Engineer: A tryptophan on a helix of 7,8-dihydroneopterin aldolase, from an unclassified Oleiphilus, faces our 63-residue minibinder.
The target is MAQDYSEVLIEKLEIDASIGVFEWEKQIKQTLLFDLALVCDFSAAAESDAIEDAIDYVAVCQEIERITLAKHHQLLEYLADKIAASLFNSFAISAIELKISKPGAVPNTRSVGVRVKRTREQHSHA
The starting binder is MSAEKKRELSQAKQRLKILIKSFGLEEEESFESAYEAFKKKGASENALEQLKKLFEIIEELEQ

Backbone model:
Amino acid sequence: MAQDYSEVLIEKLEIDASIGVFEWEKQIKQTLLFDLALVCDFSAAAESDAIEDAIDYVAVCQEIERITLAKHHQLLEYLADKIAASLFNSFAISAIELKISKPGAVPNTRSVGVRVKRTREQHSHA
Amino acid sequence: MSAEKKRELSQAKQRLKILIKSFGLEEEESFESAYEAFKKKGASENALEQLKKLFEIIEELEQ
Repeated sequence: MAQDYSEVLIEKLEIDASIGVFEWEKQIKQTLLFDLALVCDFSAAAESDAIEDAIDYVAVCQEIERITLAKHHQLLEYLADKIAASLFNSFAISAIELKISKPGAVPNTRSVGVRVKRTREQHSHA
Repeated sequence: MSAEKKRELSQAKQRLKILIKSFGLEEEESFESAYEAFKKKGASENALEQLKKLFEIIEELEQ
């Protein structure tokens, strides 16, 4: 059943984005790394071997890119929120874990970032 | 210099130092030296553009 916890994964999607709170950050593109786990029931795809029964992870990556590149975003929190909302609205997923990492932004760190974990029910009440 | 401009300058300098260090170079490289070293190390076009823009941004903020 869906309680067997099935996920579609996207790992280390790289997007050079306009991001940050400093005015000069609007003049550069900074690499962001996106990691996603999309909880979904893909039992139909597993049985049919038909692509129309699967989550289109290429389309997911394209939507992440579209939102990320649509404008300058100040906060990773805001960007993560908009991406998660859009993915719930566009794809048949029941839960999402999304991590956005901004390497090289803060001295003495490997990276800084945000992680959101949301269910479709939480999205519907937001 | 305003407090806001000082913060902008300080943070741009930190970002430049981090970028330069990520290519294994000393923190206080000239633009020309860093640019040639980045190219030699195979830096992406985005990394090269960041390097150029950060040097320009810092110069502008210091004026």

Analyst: That is target W24, met by binder helices 1 and 3. Every structure and binding effect here is computed, not measured.

Engineer: Binder Q14 touches target P107, N46 meets target D16 and K29, and R15 contacts target W24 and A105, bonding to E25 and Q30. Do Q14W, R15D and N46V improve or worsen binding?

Analyst: They worsen predicted binding greatly, leaving no reliable pose. Aspartate may repel target E25, though any of the three could contribute.

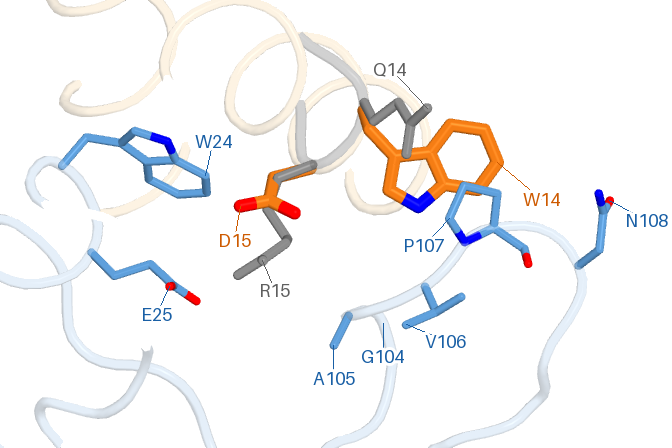
Q14W and R15D overlaid on the earlier pose near target W24, E25 and P107, with old side chains gray, new ones orange and target residues blue. These views use one predicted model apiece and draw its polar contacts as dashes; the description keeps to bonds found in a majority of the models.

Engineer: Binder K21 and S22 have no stable contacts. Do K21Q and S22Q improve recognition?

Analyst: No, predicted recognition is about the same. Q21 stays unengaged and Q22 only grazes target P103 and G104.

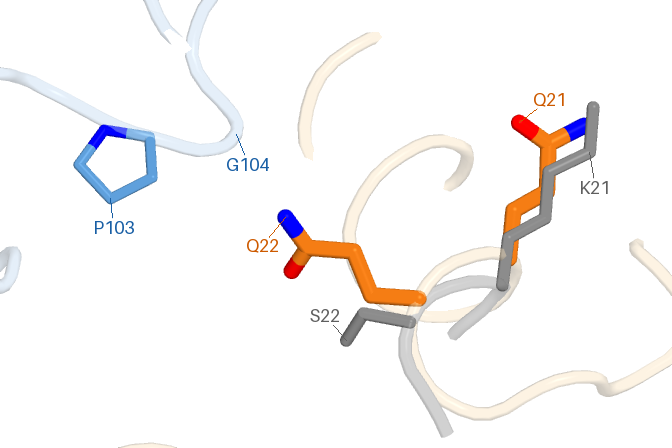
S22Q and K21Q with target P103 and G104.

Engineer: Binder E8 lies against target F22, E23 and W24, hydrogen-bonding to the backbone there. A12 and L54 also touch that tryptophan. Is the E8S, A12R, L54R variant a weaker or stronger partner?

Analyst: Far weaker, the prediction suggests, with no dependable placement. Serine may fall short of the backbone, and the arginines may crowd the ring.

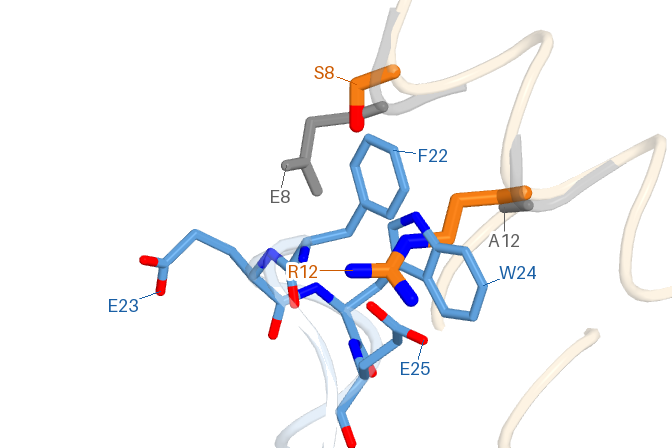
E8S and A12R overlaid on the earlier pose near target F22, E23 and W24.

Engineer: Binder R15 bonds to target E25 and Q30, K53 touches target I28, and I57 meets target W24 and Q27. Are R15V, K53Q and I57T likely to strengthen binding?

Analyst: No, predicted binding weakens sharply and the pose is uncertain. Valine cannot make arginine's bonds, and threonine offers less nonpolar surface, so both are suspects.

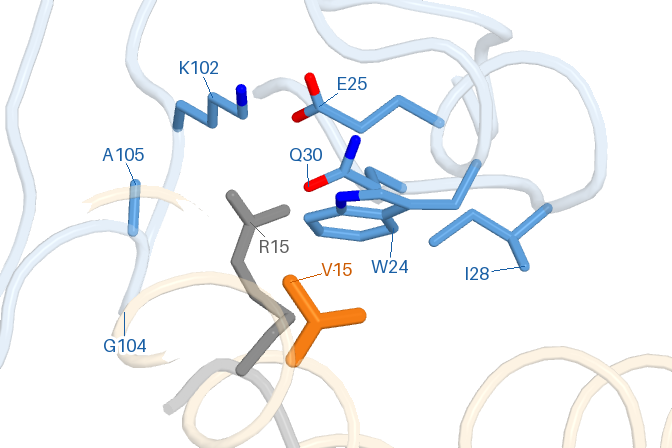
R15V with target W24, E25 and Q30.

Engineer: Binder E8 bonds to the target backbone, Q11 touches target F22, and A12 touches target W24. Do E8Q, Q11Y and A12L weaken or strengthen the association?

Analyst: They weaken it greatly in the model, and no convincing complex emerges. Losing the carboxylate or adding bulk near the rings could explain that.

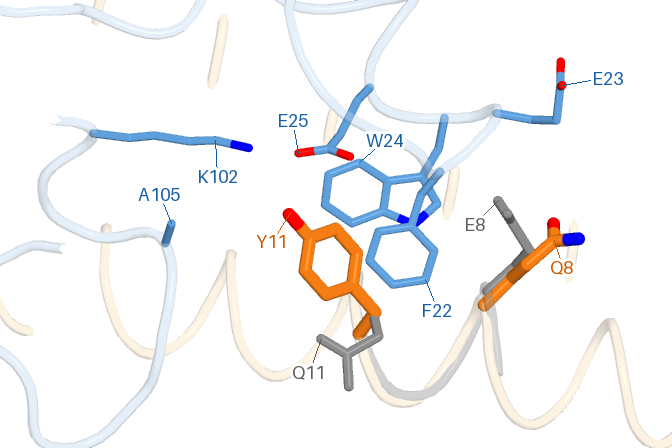
E8Q and Q11Y overlaid on the earlier pose near target F22, E23 and W24.

Engineer: Binder E8 and R15 flank target W24, while I18 rests against target G104, V106 and P107. What's the effect of E8M, R15E and I18Y?

Analyst: Strongly negative, as predicted, again without a trustworthy pose. Methionine lacks glutamate's bonding oxygens, and the charge reversal near target E25 may add repulsion.

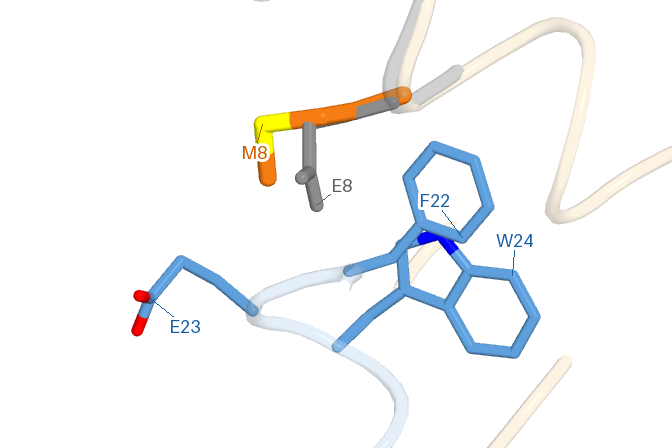
E8M overlaid on the earlier pose near target F22, E23 and W24.

Engineer: Binder Q50 bonds to target K29's backbone, while S22 and A37 have no lasting contacts. Do S22Q, A37V and Q50M improve or worsen binding?

Analyst: They improve predicted binding, so this becomes the template, the design later rounds build on. M50 settles against target I28, Q22 skims target G104, R15 also reaches G104, and V37 stays unengaged. A nonpolar partner for isoleucine plausibly helps, but Q50M is not isolated.

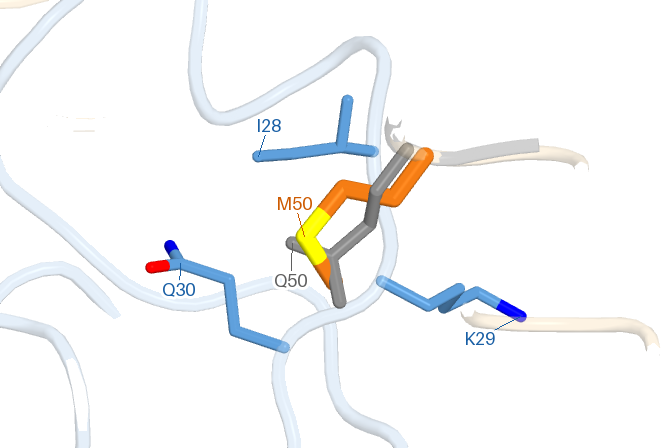
Q50M with target I28, K29 and Q30.

Engineer: Binder Q14 touches target P107, and I18 lies along that same loop. Do Q14M and I18G improve recognition?

Analyst: Yes, predicted recognition improves, and both join the template. M14 keeps the proline contact while G18 hardly meets the loop. Binder K17 now reaches target P107, K21 bonds to target N108, and R15 shifts its packing from target G104 to A105. Removing bulk may let the helix sit closer.

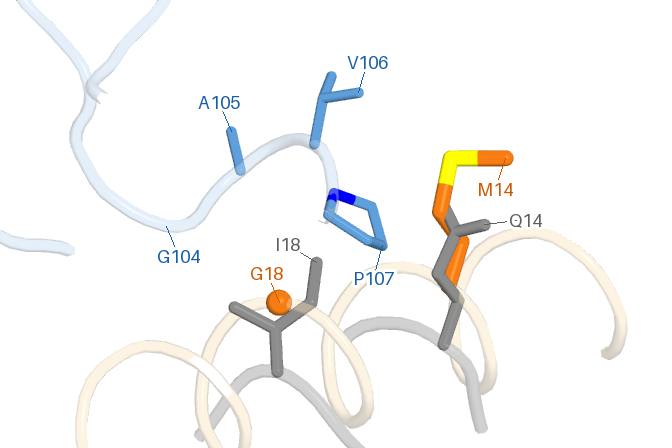
I18G and Q14M with target G104 to P107.

Engineer: Binder E8 bonds to target E23 and W24, M14 touches target P107, and K21 bonds to target N108. Is the E8Y, M14W, K21N variant weaker or stronger?

Analyst: Much weaker, by prediction. W14 contacts target V106 and P107, and N21 bonds to target N108's backbone. Y8 retains only target F22, so its lost hydrogen bonds are a likely cause.

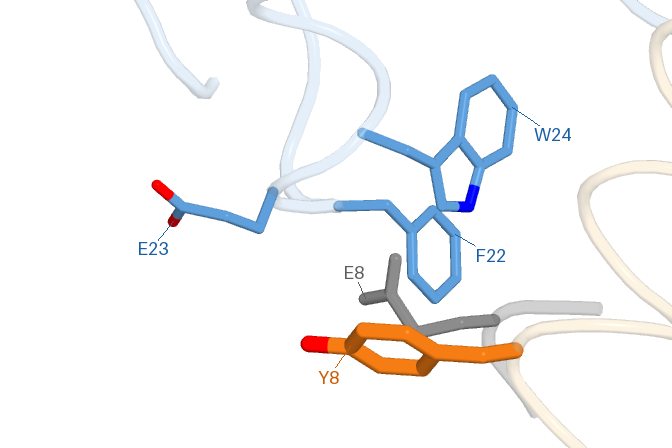
E8Y with target F22, E23 and W24.

Engineer: Binder Q11 touches target F22 and W24, R15 bonds to target Q30 and G104, and K17 meets target P107. Are Q11G, R15L and K17A likely to strengthen binding?

Analyst: No, they are predicted to weaken it. G11 and A17 make only faint contact. L15 fits against target W24, Q30 and A105 without bonding, and E8's side chain loses its bonds too, suggesting that packing cannot replace this polar network.

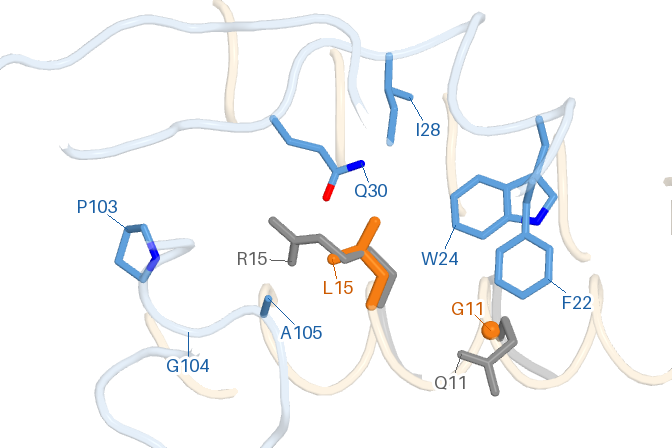
R15L and Q11G with target F22, W24, Q30 and G104.

Engineer: Binder K6 has no regular partner, and M14 touches target P107. Do K6A and M14L weaken or strengthen the association?

Analyst: Neither, in the model, so the template stands. A6 stays unengaged and L14 keeps the proline contact, which apparently suits either nonpolar side chain.

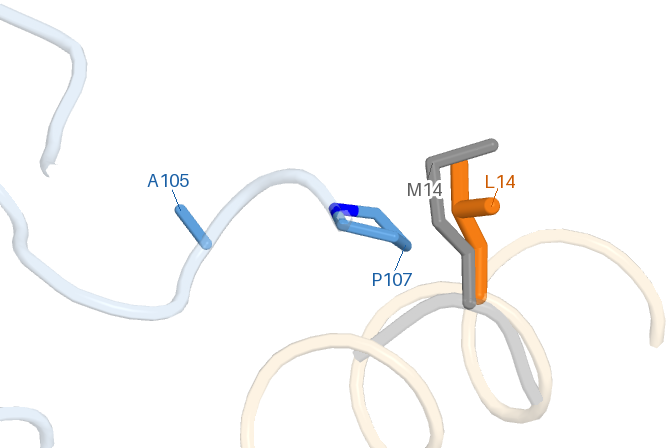
M14L with target A105 and P107.

Engineer: Binder K17 touches target P107, and I57 meets target W24 and Q27. What's the effect of K17E and I57L?

Analyst: The predicted effect is strongly negative. E17 keeps the proline, but L57 loses target Q27. E8 loses part of its hold, while binder L19 gains a backbone bond to target G104. The binder may shift, through either substitution.

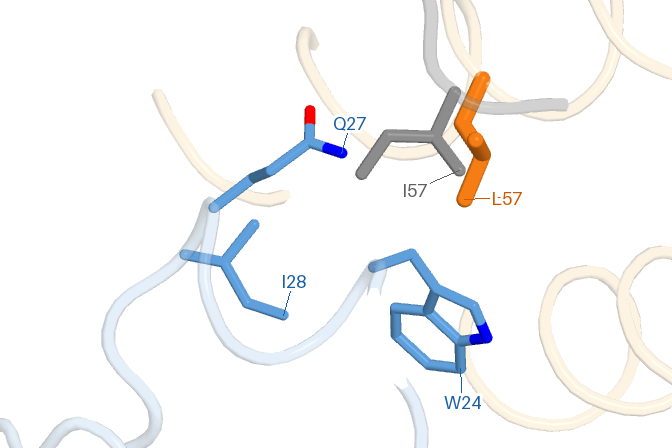
I57L with target W24, Q27 and I28.

Engineer: Binder Q11 lies against target F22 and W24, and K21 bonds to target N108. Do Q11G and K21Q improve or worsen binding?

Analyst: They improve predicted binding, and both enter the template. G11 only brushes the rings. Q21 touches target P107, and its amide suits N108, bonding to both backbone and side chain. It found no partner in round two, so the intervening changes may bring it within reach, though Q11G could share the credit.

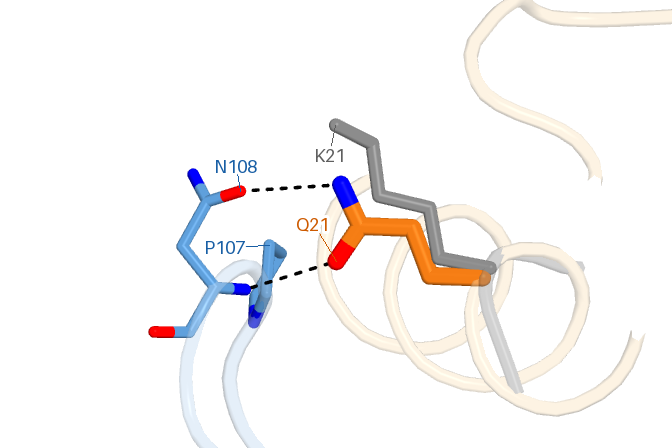
K21Q with target P107 and N108.

Engineer: Binder A12, L54 and I57 all touch target W24. Do A12S, L54Y and I57L improve recognition?

Analyst: No, predicted recognition worsens greatly, with no credible pose. The tryptophan's nonpolar surroundings may tolerate little change in shape or polarity.

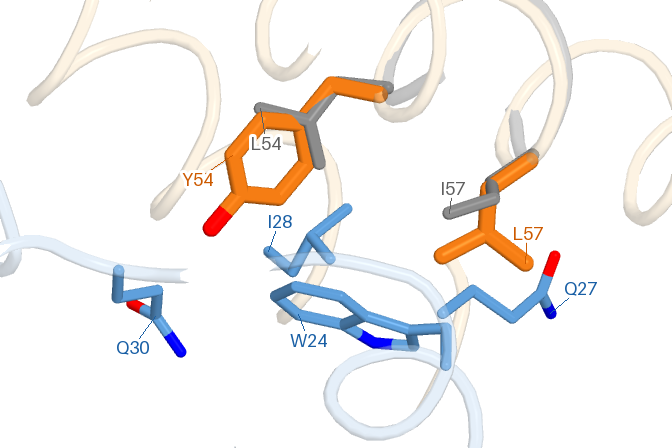
L54Y and I57L overlaid on the earlier pose near target W24, Q27 and I28.

Engineer: Binder E8 bonds to target E23 and W24, and Q22 touches target G104. Is the E8Y, Q22Y variant weaker or stronger?

Analyst: Far weaker, as modelled. Y22 covers target P103 and G104, and Q21 loses its bond to target N108's side chain. Y8 touches both target rings but bonds only through its own backbone, again pointing to glutamate's side chain as important.

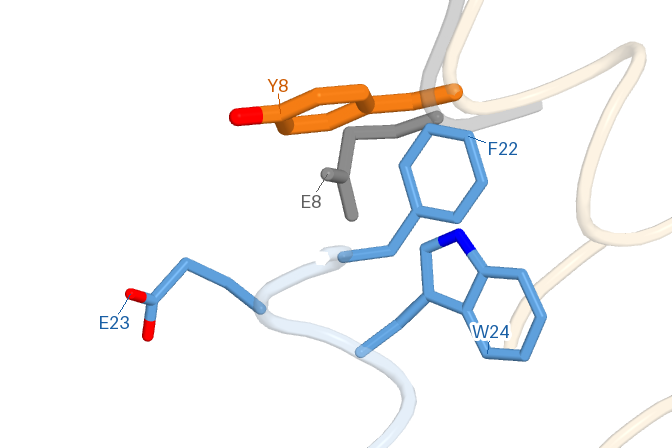
E8Y with target F22, E23 and W24.

Engineer: Binder R15 bonds to target Q30 and G104, and K17 touches target P107. Are R15L and K17A likely to strengthen binding?

Analyst: No, predicted binding weakens. As in round ten, L15 makes contact without hydrogen bonds, A17 scarcely reaches the proline, and E8's side-chain bonds vanish. The pair is therefore costly without a simultaneous change at 11, though their shares remain unresolved.

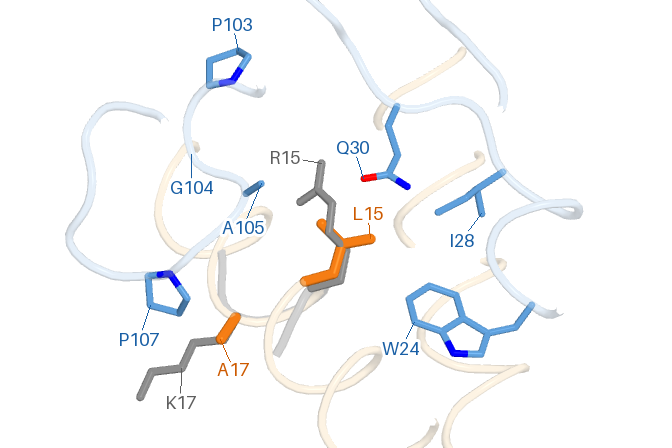
R15L and K17A with target W24, Q30, G104 and P107.

Engineer: Which design comes out best?

Analyst: The round thirteen template, carrying Q11G, Q14M, I18G, K21Q, S22Q, A37V and Q50M. It has a confident modelled interface and far better predicted binding than the start.
Its sequence is MSAEKKRELSGAKMRLKGLIQQFGLEEEESFESAYEVFKKKGASENALEMLKKLFEIIEELEQ

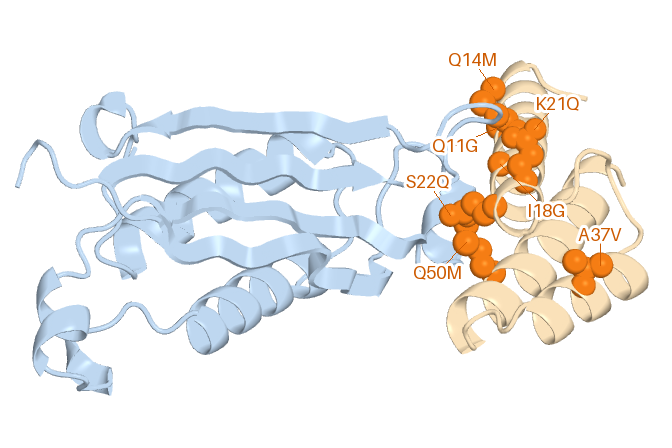
The final complex, target pale blue and binder pale orange, with side chains that differ from the start as orange spheres.

Engineer: What does this target want from a binder?

Analyst: The predictions favor surrounding target W24 with small A12 and nonpolar L54 and I57, while E8 bonds to the neighboring backbone and R15 to target Q30 and G104. Along target G104 to N108, they favor methionine or leucine at binder 14, lysine at 17, glycine at 18 and glutamine at 21. On helix 3, M50 and K53 meet target I28, and N46 bonds to target K29's backbone.

They disfavor replacing E8 or R15, or crowding the tryptophan. Since substitutions always come in groups, each preference for a single position remains an inference.